The target is the biotin carboxyl carrier protein subunit of a bacterial acetyl-CoA carboxylase.

Target sequence: MGNLVSPLAGNVWKINVSVGDVVEMDDEVIILEALKMETPIYASDAGTVVKIAVKEGESVSEDQVLVVIE

Starting nanobody, numbered sequentially: QVQLQESGGGLVQPGGSLRLSCAASGLTSSIKLAGWFRQAPGKEREFVAMIKWDTGITDYADSVKGRFTISRDNGKNTVYLQMDSLKPEDTAVYYCAAHRRVSRRYRLPEKYSSWGQGTQVTVSS

Predicted starting complex, target first:
């Protein structure tokens, strides 16, 4: 539980969750475009999405908070 | 709440082709991940192929890569498995599976919440 952060700089290609969604470990939460490749970002634990801190199309930096899961 | 039904299995000679279909009904708007698994007599159910519903991204077991193609119909809730260059080792009951979210562990059968009843594929001379 906690913050799901970006592992690298990239662009938010797709957000696969909404606030209120229950996720499990290894669920695909966000897909980034980084280094000309799809980079899926997976939930590290089970929980409920309480905040989505980015929008599709947004550029993000390494360690930037993407989604908050509690 | 998603029901799956496979069809298209049968008997085919080595080197032949078959096309399996998996029709989804019920709460089909919830499907985000679909796949095919197979089970040969005396073996565990094994991963064959998967497709991400929204993006069309696919993955395959090494043993079928280059011979099998998973796809979905844009206008229908149907998943296909085109099987070419069939070998006796491909003999199994083939199961369609679906789930409401993509998981990185999509090769594991337990990550799929909906299953068809299976269709037999037999490759024999």

All structures and effects described here are computed, and none has been measured by experiment.

The first candidate carries two substitutions in the nanobody, T55I in CDR2 and S103H in CDR3. T55 has no lasting contact with the target, and S103 only grazes target D26 and D27. The predicted effect is strongly positive, so this becomes the reference, the design on which further candidates are built and against which they are judged. I55 rests against target K14 and I31, while H103 lies on target D26 and hydrogen bonds to the backbone of M25. Both larger side chains probably reach surface that the small ones left uncovered, though their shares cannot be separated here.

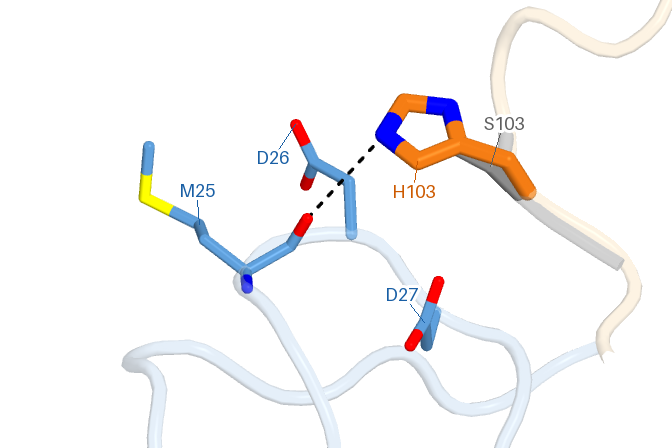
S103H near target M25, D26 and D27, with the old side chain in gray, the new one in orange and target residues in blue. In every panel, a dashed line is a polar contact in that particular model; a bond that most other predictions lack is treated as absent in the text.

Next come R101H and V102S in CDR3. R101 forms a salt bridge with target D21 and touches D27, while V102 leans on target E28 and pairs with its backbone. This gives a large negative predicted effect. H101 hydrogen bonds to D27 but lacks the salt bridge, and S102 keeps both E28 contacts. The cost may come from a poorer fit of histidine or from losing valine, which favors the extended shape needed for backbone pairing.

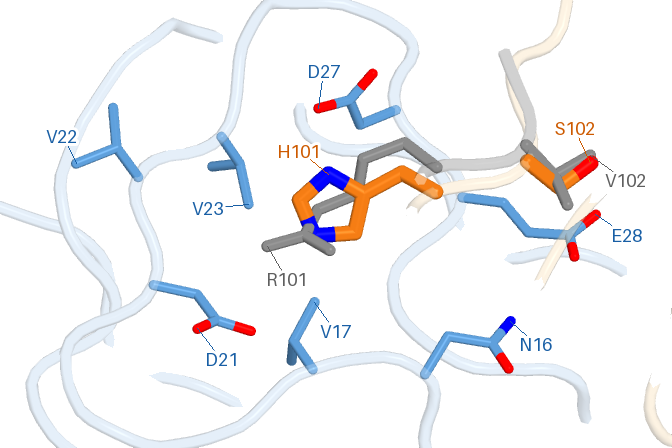
R101H and V102S with target D21, D27 and E28.

D54N removes the charge from a CDR2 residue that forms a salt bridge with target K14. The prediction is essentially unchanged, and the reference stays. N54 hardly reaches K14, which suggests that the bridge is worth little, as is common for charge pairs exposed to water.

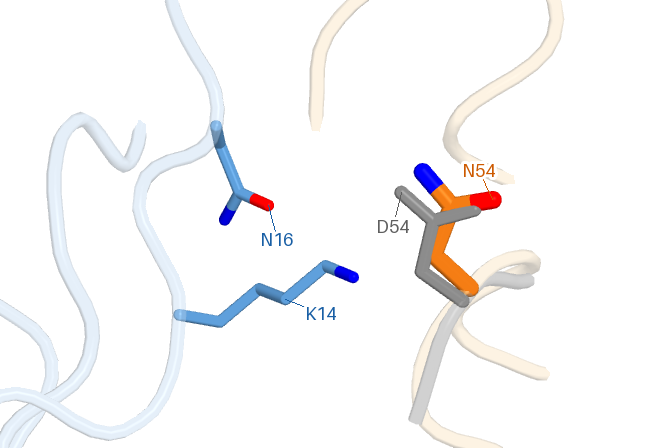
D54N beside target K14 and N16.

V102Y and R104F put two aromatic rings into CDR3. V102 pairs with the backbone of target E28 and R104 with that of D26, while the arginine side chain also forms a salt bridge with D26 and lies against target Y42. The predicted effect is strongly negative. The nanobody can no longer be placed reliably, so its contacts are unknown. The rings may disturb the backbone pairing, or the lost charge may matter.

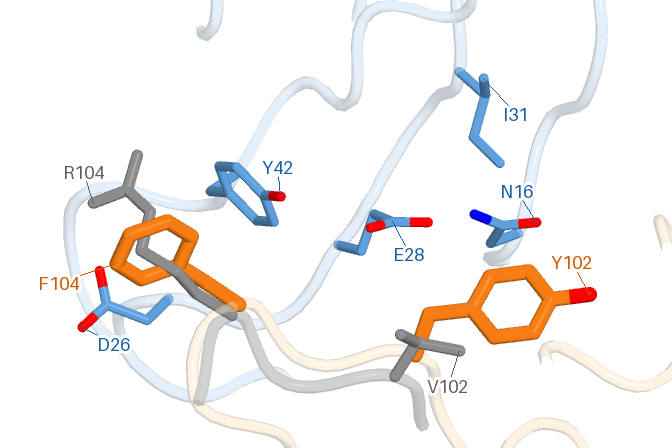
V102Y and R104F with target D26, E28 and Y42.

Another candidate combines V102H with H103S, changing the valine on target E28 and the histidine on target M25 and D26. A large negative effect is predicted. With no dependable binding pose, contacts cannot explain it, although every candidate replacing V102 has fared badly.

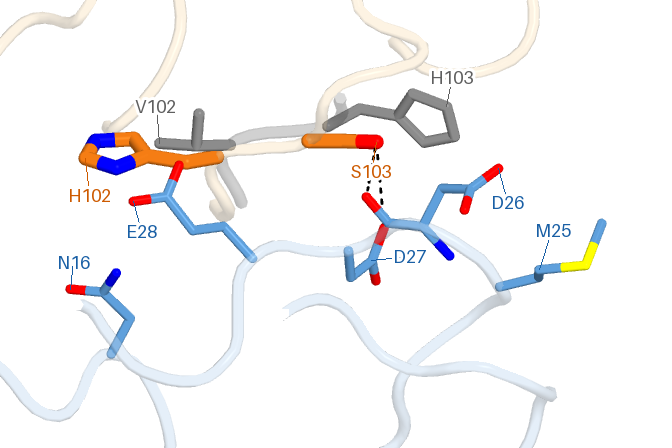
V102H and H103S along target M25 to E28.

K52E and H103F alter a CDR2 lysine that forms salt bridges with target E28 and E38, and the histidine bonded to the backbone of target M25. Their predicted effect is negative by a wide margin. E52 brings a negative charge close to E28, and F103 only skims the surface. Repulsion and the loss of a hydrogen bond that phenylalanine cannot make are both plausible causes.

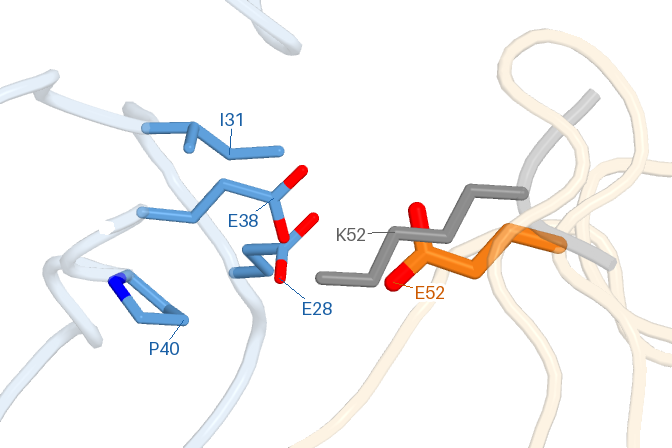
K52E with target E28, I31, E38 and P40.

In K52N with I57K, the lysine between target E28 and E38 changes along with an isoleucine that covers target W13 and E38. The predicted effect is negative. N52 offers E28 just a hydrogen bond, and K57 finds no stable partner, so moving the charge along CDR2 apparently does not replace the original bridges.

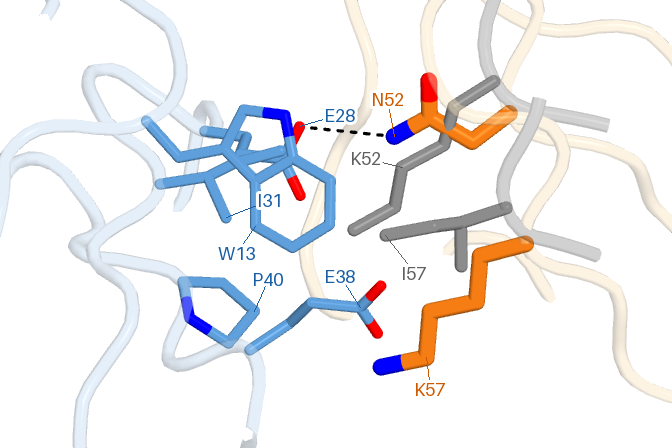
K52N and I57K with target W13, E28 and E38.

K52R and I57K change the same two residues, which face target W13, E28 and E38. Here too the effect is predicted to be negative. R52 forms a salt bridge with E28 and K57 with E38, but binder positions 57 and 55 lose their packing against target W13 and I31, respectively. Extra positive charge seems a poor trade for that close fit.

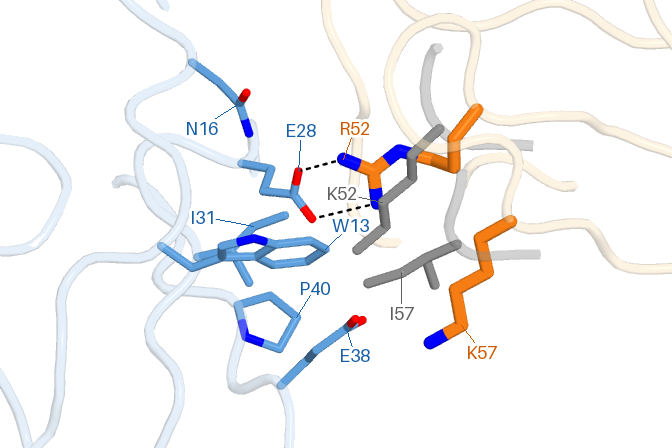
K52R and I57K with target W13, E28, I31 and E38.

K32S, at a CDR1 lysine that brushes target N16, is now paired with K52R, at the lysine bridging target E28 and E38. The pair has a strongly negative predicted effect. S32 makes no consistent contact, R52 bridges only E28, and binder I55 comes away from target K14 and I31. Arginine may unsettle CDR2, since both R52 candidates lose the I31 contact, but neither tests it alone.

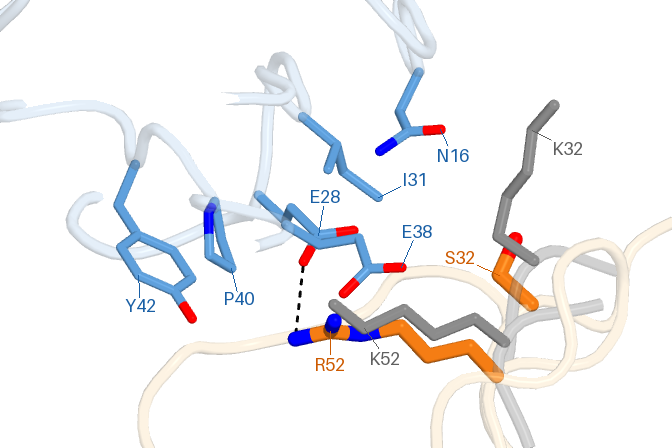
K32S and K52R with target N16, E28, I31 and E38.

R101I replaces the arginine that lies against target D21 and D27 and forms a salt bridge with D21. The predicted effect is positive, and this candidate becomes the reference. I101 nestles against target D27 and E28, while binder R100 gains a hydrogen bond to the backbone of target V22 and binder K111 a salt bridge with target E24. A compact, branched side chain probably fits here and lets other residues make the polar contacts. Even acidic residues offer carbon atoms to pack against.

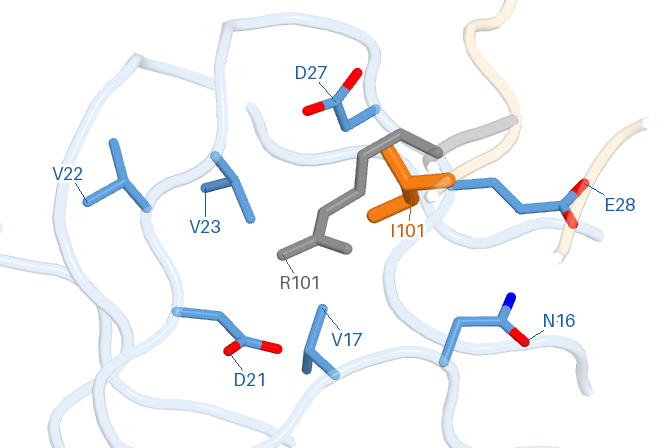
R101I with target D21, V22, D27 and E28.

S29D adds a negative charge at a CDR1 position with no regular target contact. The predicted effect is neutral, and the substitution is not kept. D29 makes no contact either, and is presumably too distant to matter.

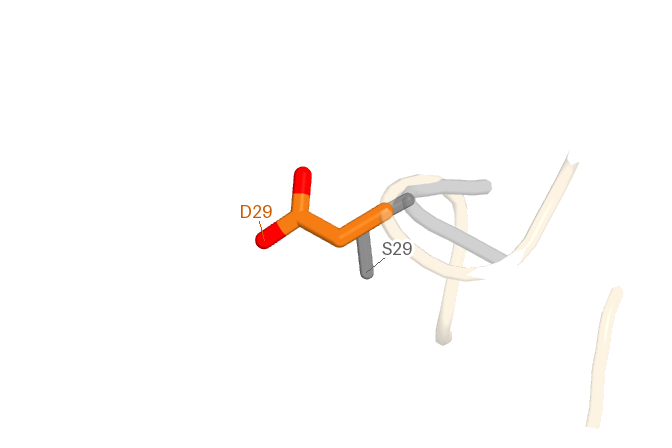
S29D, with no target residue near enough to draw.

I101R and S113D change the isoleucine on target D27 and E28 and a CDR3 serine outside the interface. Together they have a negative predicted effect. R101 regains its bridge to target D21 and takes over the V22 backbone bond from binder R100, while D113 stays clear of the target. Undoing R101I is the likelier cause, given its earlier benefit alone.

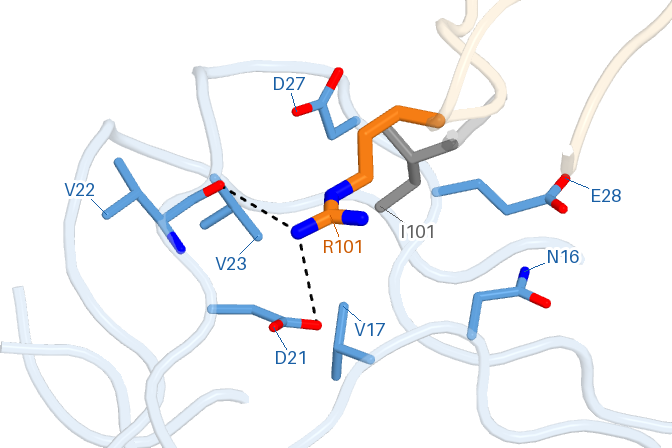
I101R with target D21, V22, D27 and E28.

E110D shortens an acidic CDR3 side chain that does not engage the target. No appreciable change is predicted, so the reference stands. D110 keeps the charge and also remains out of contact, which probably explains the indifference.

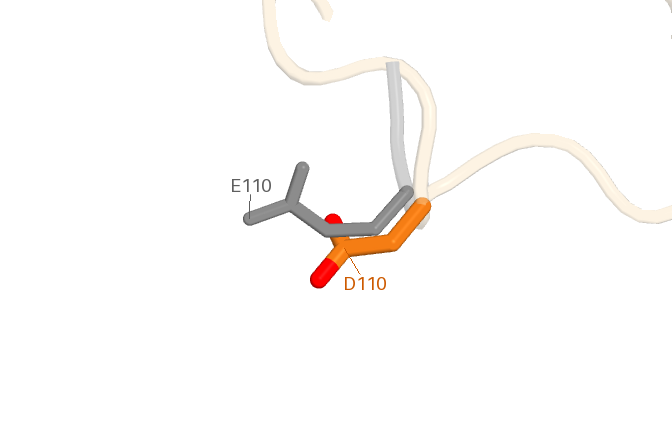
E110D, with no target residue close enough to show.

K32T replaces a lysine that, in the current reference, sits near the like charge of target K14. The predicted effect comes out negative. T32 scarcely meets target N16, and binder I101 loses its contact with target E28. Removing the repulsion is evidently not enough, perhaps because a short side chain leaves space unfilled.

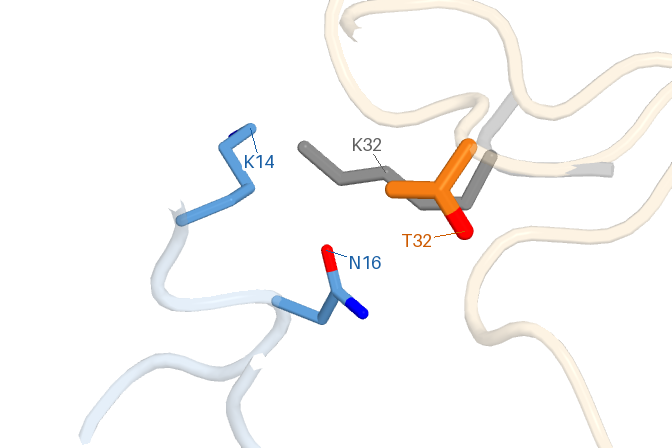
K32T beside target K14 and N16.

K32R and H103S change that lysine near target K14 and the histidine that now touches target E24 as well as M25 and D26. The result is a large negative predicted effect. R32 retains the charge and makes only glancing contact with target N16, while S103 loses the M25 hydrogen bond and most of the packing. Either substitution could contribute.

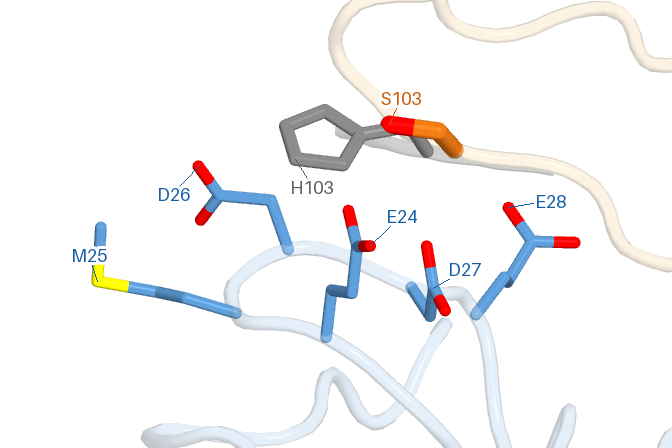
H103S with target E24, M25, D26 and D27.

H103S, at the histidine on target E24, M25 and D26, is next combined with E110D, away from the interface. Again the predicted effect is strongly negative. S103 only grazes target D26 and D27, and binder I55, I57 and I101 each lose a contact. Because E110D alone is neutral, the loss points to H103, which appears to steady the wider interface.

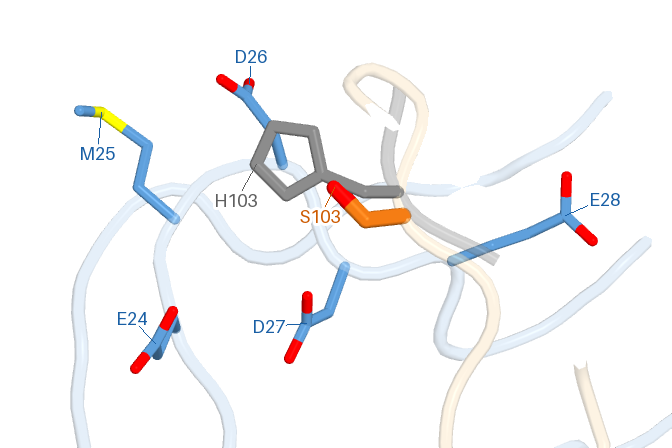
H103S alongside target E24 to E28.

K32L and D54N remove two charges around target K14: the lysine close to it and the aspartate that forms a salt bridge with it. The predicted effect is positive, and both are kept. L32 packs against target N16, N54 hydrogen bonds to N16, and binder I55 recovers its contact with K14. Leucine plausibly relieves the repulsion while supplying bulk that threonine lacks. Since D54N alone is neutral in an earlier reference, K32L is the likelier driver, although the two may cooperate.

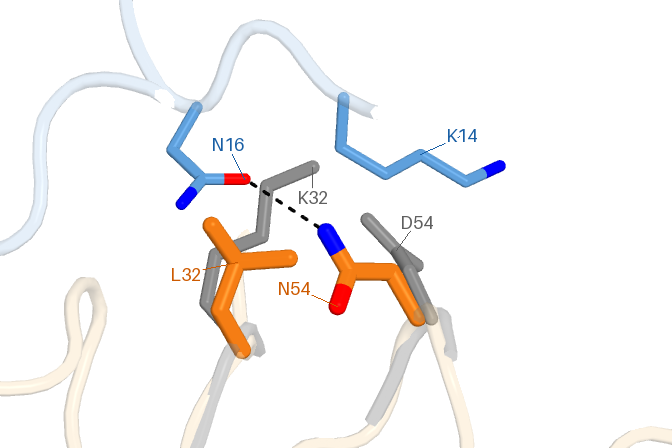
K32L and D54N with target K14 and N16.

This last candidate is the best overall. It carries K32L, D54N, T55I, R101I and S103H, whose combined predicted effect relative to the start is strongly positive, and its interface is modelled with confidence.

Final sequence: QVQLQESGGGLVQPGGSLRLSCAASGLTSSILLAGWFRQAPGKEREFVAMIKWNIGITDYADSVKGRFTISRDNGKNTVYLQMDSLKPEDTAVYYCAAHRIVHRRYRLPEKYSSWGQGTQVTVSS

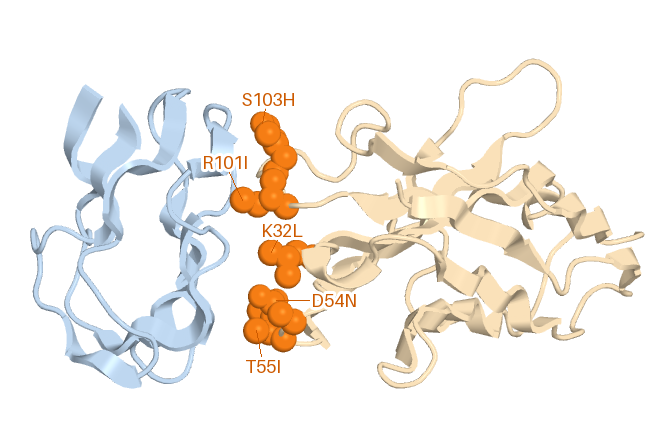
The final complex, with the target in pale blue, the nanobody in pale orange and side chains that differ from the start as orange spheres.

The predictions favor a binder whose CDR3 runs along the target's acidic stretch from E24 to E28. Binder V102 and R104 pair with its backbone, H103 supplies both a ring for packing and a hydrogen bond to target M25, and a branched hydrophobic residue at 101 leaves target D21 and V22 to binder R100. In CDR2, they favor lysine at 52 between target E28 and E38, with isoleucines at 55 and 57 covering target W13, K14, I31 and E38. Near target K14 and N16, the preferred pair is uncharged: leucine at 32 and asparagine at 54.

The changes to avoid, by these predictions, are serine at 103 and a short polar residue at 32. Replacing K52, I57, V102 or R104 also looks unfavorable, though that evidence comes only from paired substitutions. Acidic as this target is, close packing and backbone hydrogen bonds appear to serve it better than simply adding positive charge.